Scientist: The target is small ribosomal subunit protein uS10: MGKQKIRIKLKGFDHKVLDQSAQQIVEALERTGAVISGPVPLPTQIKKYSVIRASFIDKDSQEQFEVRTHKRLIDIVETTSKTIDSLTSLNMPAGVSIDIKL

The starting nanobody, numbered sequentially along its chain, is: QVQLVESGGGLVQAGGSLRLSCAASGRIDSILLMAWFRRAPGKEREFVAAILWEGDSTYYTDSVKGRFTISRDHAKNTVSLQMNSLRPEDTAVYYCAALLEKVSPGGALISWGQGTRVTVSA

Folding the sequences together gives this model.
Amino acid sequence: MGKQKIRIKLKGFDHKVLDQSAQQIVEALERTGAVISGPVPLPTQIKKYSVIRASFIDKDSQEQFEVRTHKRLIDIVETTSKTIDSLTSLNMPAGVSIDIKL
Amino acid sequence: QVQLVESGGGLVQAGGSLRLSCAASGRIDSILLMAWFRRAPGKEREFVAAILWEGDSTYYTDSVKGRFTISRDHAKNTVSLQMNSLRPEDTAVYYCAALLEKVSPGGALISWGQGTRVTVSA
Repeated sequence: MGKQKIRIKLKGFDHKVLDQSAQQIVEALERTGAVISGPVPLPTQIKKYSVIRASFIDKDSQEQFEVRTHKRLIDIVETTSKTIDSLTSLNMPAGVSIDIKL
Repeated sequence: QVQLVESGGGLVQAGGSLRLSCAASGRIDSILLMAWFRRAPGKEREFVAAILWEGDSTYYTDSVKGRFTISRDHAKNTVSLQMNSLRPEDTAVYYCAALLEKVSPGGALISWGQGTRVTVSA
């Protein structure tokens, strides 16, 4: 059994889609016999943007937007050759990105 | 953003050997592992072997253990598959694949090569 842990971070703007994707990934990986920890939420990243409306040159007329990025962490604690195979079959739905570390 | 080009396929008799090679170019710093898959006529693509881009860990499907050896060369940005004791059932198109560190929404985790044909005659 390889000692290599695999860390999967999922990111998305819609927490419902993100949680569904995380659960599907965990279930697929568990079917391969892998030992999985998570999914665990990570702190939400919040980015704020300010724009000035073209009709006004005034700070009080600025519009503010927030973009919230939700994050989930899945750790593969014990990997197998079937686990590697299963990773190659994963497809992310629109709105979910994945970041994998070995 | 990672391009993969396979080479080394061909026709060989059962019991023979071939060495496949896969050259990676582009954003190679995004590669986490390299792998070989194969697709036999009328069958689904199946995993053959993988090697971590960093470290020495290798993985093999059961049917090739002891016969195939995967290796990599960081200086040339290549991964190789040494195939020994070939059998007719190893006949397939072999694909090189790279598992990538980050994938945009809707994208695939894997960058694929075009494939190289291996034919093993009885």

Colleague: All structures and binding effects here are computed predictions, not measurements.

Scientist: What does L32N, in the binder's CDR1, do?

Colleague: It ranks about the same as the start, which remains the incumbent. A polar amide replaces a hydrophobic side chain, but neither design is placed reliably on the target, so there are no contacts to interpret.

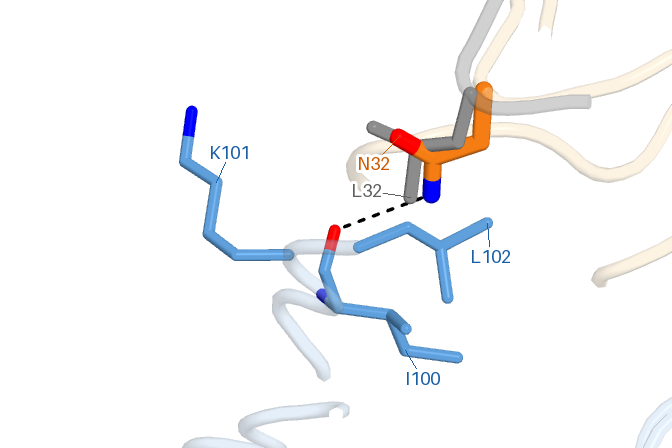
Binder mutation L32N, with the old side chain in gray, the new one in orange, and target I100, K101 and L102 in blue. Dashes in these pictures mark polar contacts in a single prediction; the text follows the consensus of the predictions, so the two can differ.

Scientist: And L32D together with L33F?

Colleague: Computed binding goes down, so both are dropped. CDR1 gains a negative charge and an aromatic ring, but the binding geometry remains uncertain and neither mutation can be singled out.

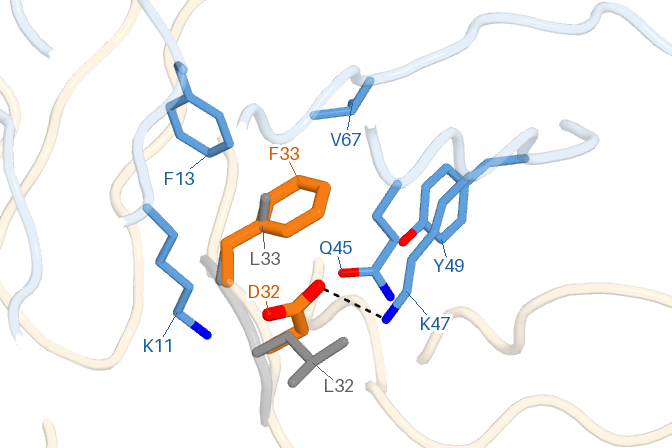
L32D and L33F, with the old binder laid onto the new pose, and target K11, F13, Q45, K47, Y49 and V67.

Scientist: What about L32F, paired with E101L in CDR3?

Colleague: The pair is predicted to be tolerated, without a gain, and the start stays. Adding a ring and removing a charge still yields no dependable picture of the complex.

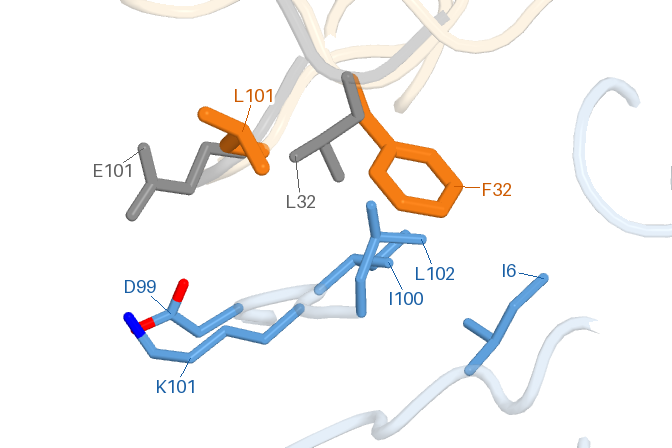
L32F and E101L with target I6, D99, I100, K101 and L102.

Scientist: How does L52Y in CDR2 fare?

Colleague: It ranks worse and is discarded. Tyrosine brings a ring tipped with a hydroxyl, but with the binder's placement unresolved, contacts cannot explain the decline.

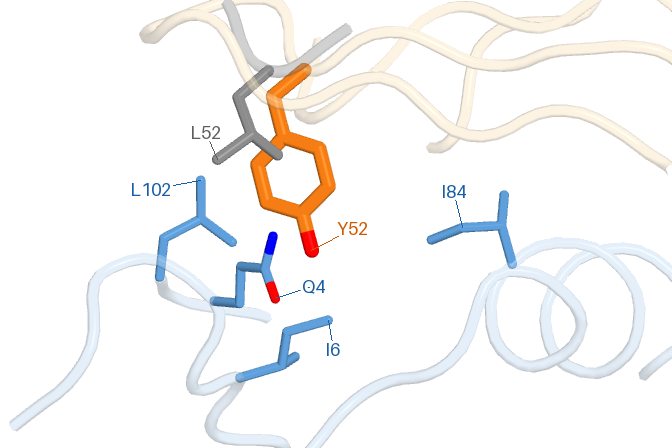
L52Y with target Q4, I6, I84 and L102.

Scientist: What happens with Y59T in CDR2 and G106L in CDR3?

Colleague: Together they are expected to reduce affinity, so the start remains. One loop loses a ring and the other a flexible glycine, but without a trustworthy pose the cause stays open.

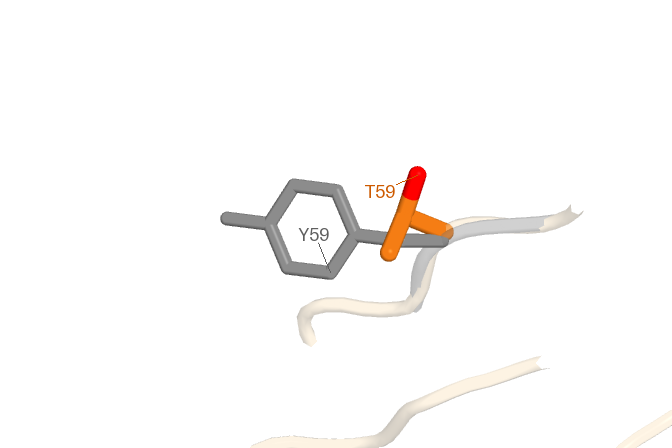
Y59T, with the old binder laid onto the new pose and no target residue near enough to draw.

Scientist: And L52F?

Colleague: The modelled interface improves, and this candidate becomes the incumbent. The binder now adopts a credible pose, with its F52 against target Q4, I6, I84 and L102. That patch is mostly hydrophobic. A plausible reading is that a ring fills it better than leucine does, while tyrosine's hydroxyl is costly to bury there.

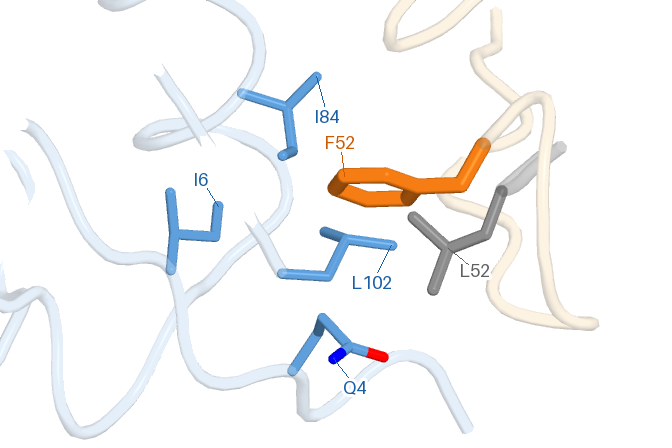
L52F with target Q4, I6, I84 and L102.

Scientist: What does L32F do on top of that?

Colleague: Computed binding goes up, and the mutation is kept. Leucine touches target I100 and L102; phenylalanine retains both and reaches I6 and K101. Binder L109 also gains contact with target I100. The broader side chain probably covers more of these strand residues. Its earlier neutral showing came with E101L and without F52, so context seems to matter.

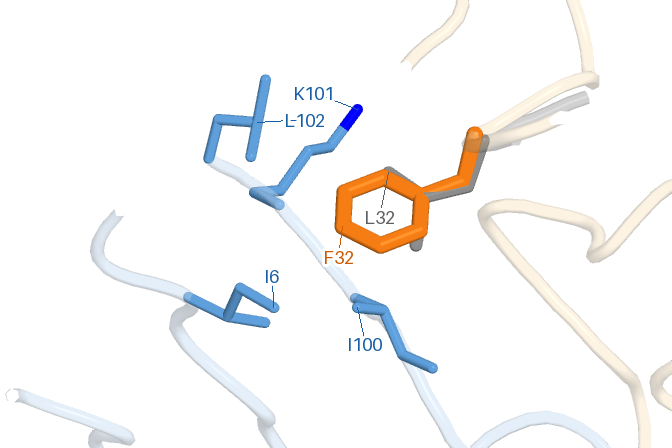
L32F with target I6, I100, K101 and L102.

Scientist: How about K102G and L109Y, both in CDR3?

Colleague: That candidate ranks far worse and is dropped. In the incumbent, binder K102 lies against target D99, and binder L109 against target L90 and I100. After the changes, the binder has no reliable placement. Glycine may loosen the loop, or tyrosine may crowd a site suited to leucine, but the two effects cannot be separated.

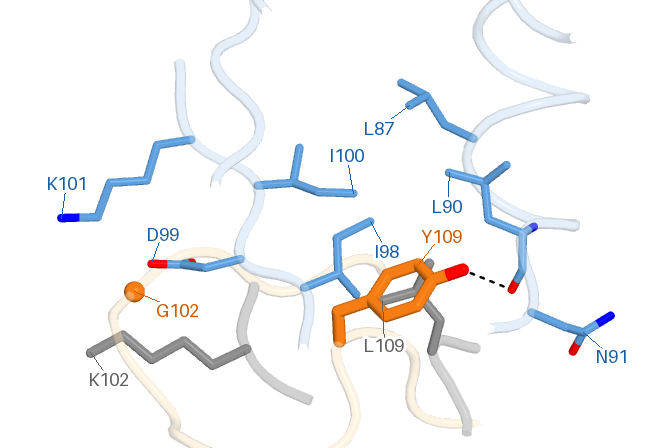
K102G and L109Y with target L87, L90, N91, I98, D99, I100 and K101.

Scientist: And L33F alone, in CDR1?

Colleague: Computed binding is essentially unchanged, so leucine stays. The ring keeps leucine's contact with target I84 and extends along the helix to L87 and T88. Elsewhere, binder L99 gains target T88 and binder V103 gains target M92. However, binder Y59 trades its hydrogen bond to target T79 for packing, and binder L109 loses target I100. The gains and losses may cancel.

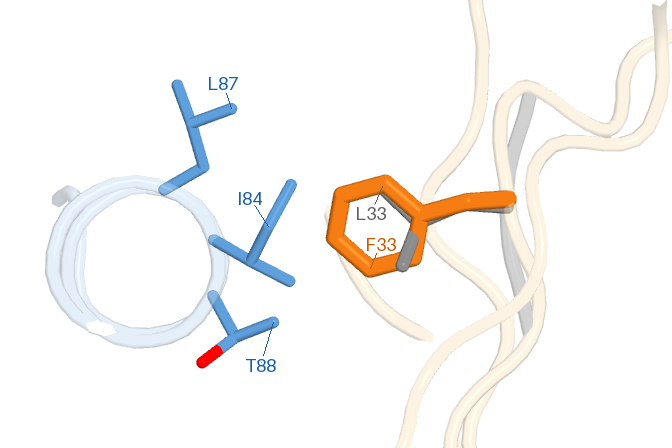
L33F with target I84, L87 and T88.

Scientist: What do L100A and E101A in CDR3 do?

Colleague: They are predicted to be advantageous, and both enter the incumbent. Binder position 100 only grazes target I100, before and after. Binder position 101 keeps its backbone hydrogen bond to that isoleucine but loses a salt bridge to target K101, and binder L109 loses its contact with target I100.

These contacts do not explain the gain, and neither mutation can take the credit alone. They do suggest that the salt bridge is dispensable, as exposed charge pairs often are because water competes for both partners.

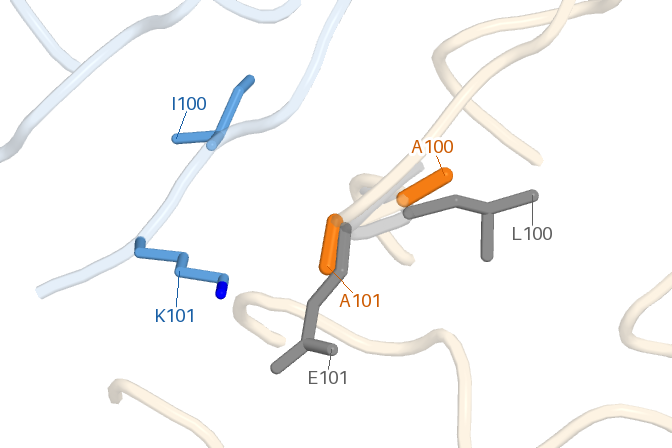
L100A and E101A with target I100 and K101.

Scientist: What if F32L restores the original residue?

Colleague: The modelled interface deteriorates, so F32 stays. Leucine still meets target I100 and L102 but gives up I6 and K101. This mirrors the forward mutation and supports the idea that the ring's reach matters in this pose.

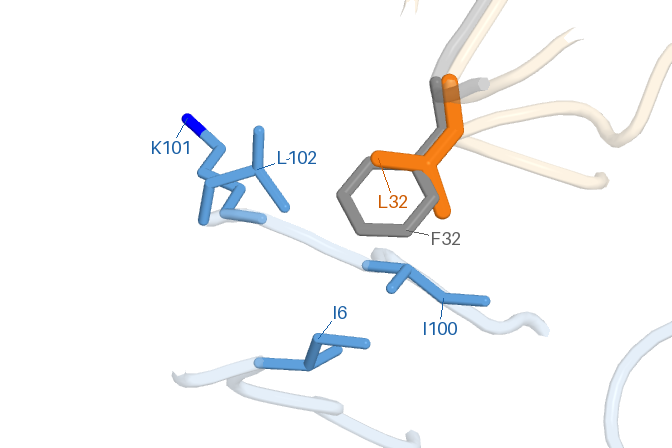
F32L with target I6, I100, K101 and L102.

Scientist: How does L99V in CDR3 fare?

Colleague: It ranks level with the incumbent and is not adopted. Leucine rests on target L87, whereas the shorter valine only brushes target T88 and I100. That particular contact with L87 apparently contributes little.

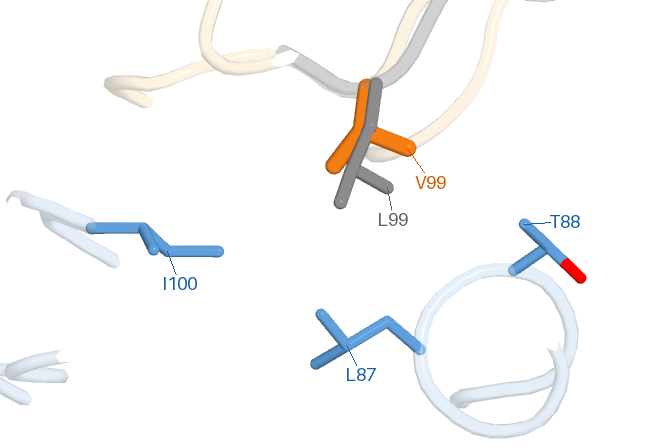
L99V with target L87, T88 and I100.

Scientist: And L109F in the same loop?

Colleague: It is predicted to be severely damaging, and leucine is retained. Binder L109 sits against target L90, and with phenylalanine there the complex loses its well-defined pose. A rigid ring probably does not fit this site. That also makes tyrosine a plausible culprit in the earlier pair, although it does not clear K102G.

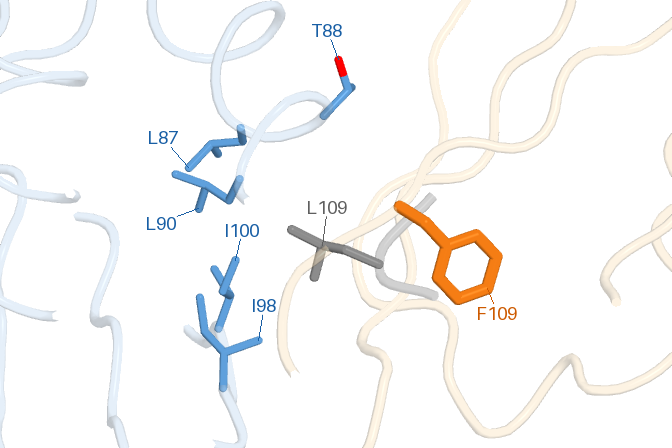
L109F with target L87, T88, L90, I98 and I100.

Scientist: What about G55A in CDR2 with I110T in CDR3?

Colleague: The pair is expected to enhance affinity, and this candidate becomes the incumbent. Glycine just skims target L102, and alanine adds a light touch on Q4. Threonine preserves isoleucine's packing against target T88 and adds a hydrogen bond to its backbone. A branched side chain with a hydroxyl can do both jobs, which is an appealing explanation, but neither mutation appears alone.

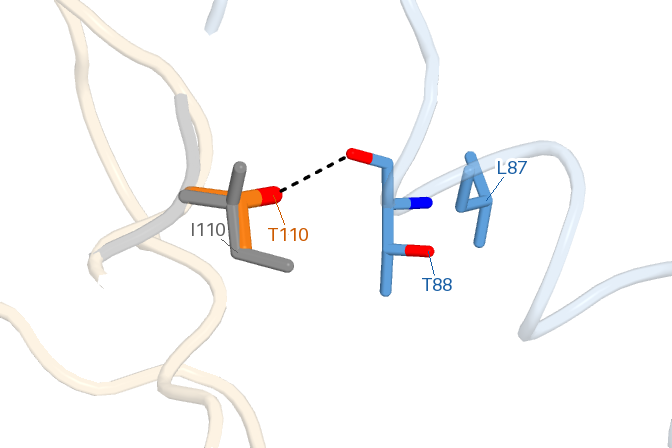
I110T with target L87 and T88.

Scientist: What does Y59L in CDR2 do?

Colleague: Computed binding goes down, and tyrosine stays. It hydrogen-bonds to the backbone of target G2 and lies against G2, T79, T80 and I84. Leucine contacts only target M1 and I84 and has no hydroxyl to form that bond. A new contact between binder L99 and target T88 apparently fails to compensate.

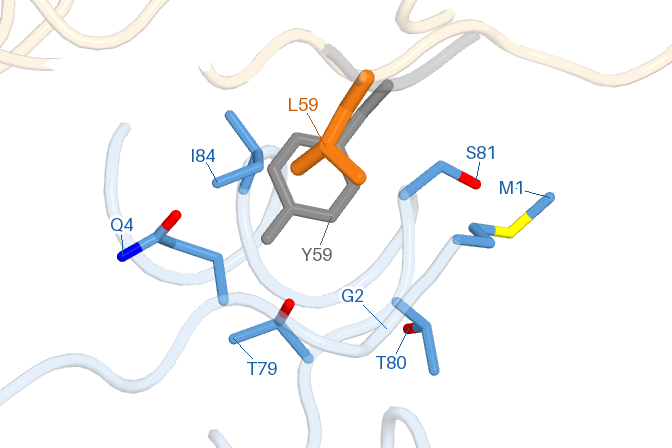
Y59L with target M1, G2, Q4, T79, T80, S81 and I84.

Scientist: And T58I with Y59G?

Colleague: This candidate ranks worse, leaving the incumbent in place. Binder T58 lightly touches target M1 and G2, and isoleucine only grazes M1. Glycine loses tyrosine's hydrogen bond and packing, leaving a faint contact with M1. Binder G106 does gain a backbone hydrogen bond with target P93. Given Y59L, losing tyrosine is the likely cost, though T58I may contribute.

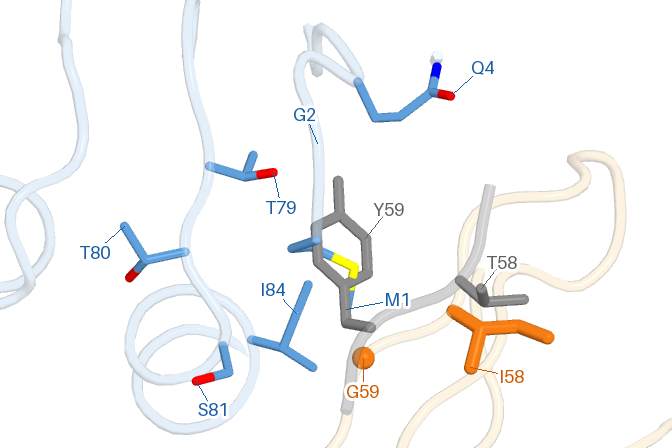
T58I and Y59G with target M1, G2, Q4, T79, T80, S81 and I84.

Scientist: Which design comes out best overall?

Colleague: The one carrying L32F, L52F, G55A, L100A, E101A and I110T. It ranks far better than the start, and its interface is predicted with moderate confidence.

Its sequence is: QVQLVESGGGLVQAGGSLRLSCAASGRIDSIFLMAWFRRAPGKEREFVAAIFWEADSTYYTDSVKGRFTISRDHAKNTVSLQMNSLRPEDTAVYYCAALAAKVSPGGALTSWGQGTRVTVSA

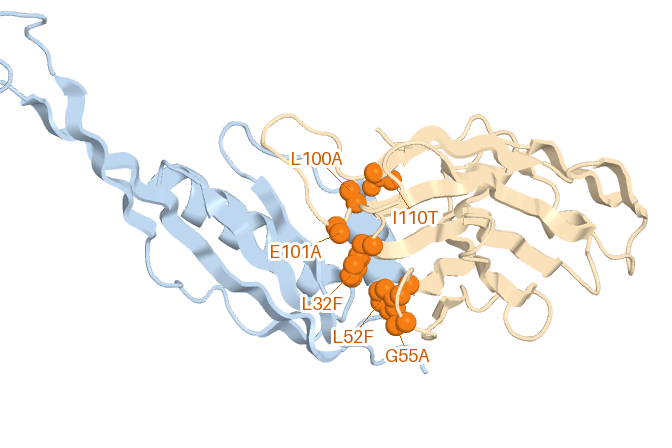
The final complex, with the target in pale blue, the binder in pale orange and side chains that differ from the start as orange spheres.

Scientist: So what does this target want from a binder?

Colleague: The predictions favor phenylalanine at binder positions 32 and 52, covering the hydrophobic patch around target I6 and L102. They favor tyrosine at 59, combining packing with a hydrogen bond to target G2, and leucine at 109 against target L90. Threonine at 110 appears to suit target T88, with a benefit seen only alongside A55.

In the model, CDR3 also runs along a target strand, with binder A101 and V103 forming backbone hydrogen bonds to target I100 and I98. Small side chains suffice at binder positions 100 and 101. Framework residues F37 and F47 rest on the target helix around D85, although no mutation probes them.

The predictions argue against aromatic rings at binder position 109, tyrosine at 52, and shrinking F32 or Y59. Extra contacts alone, as with F33, need not raise computed binding.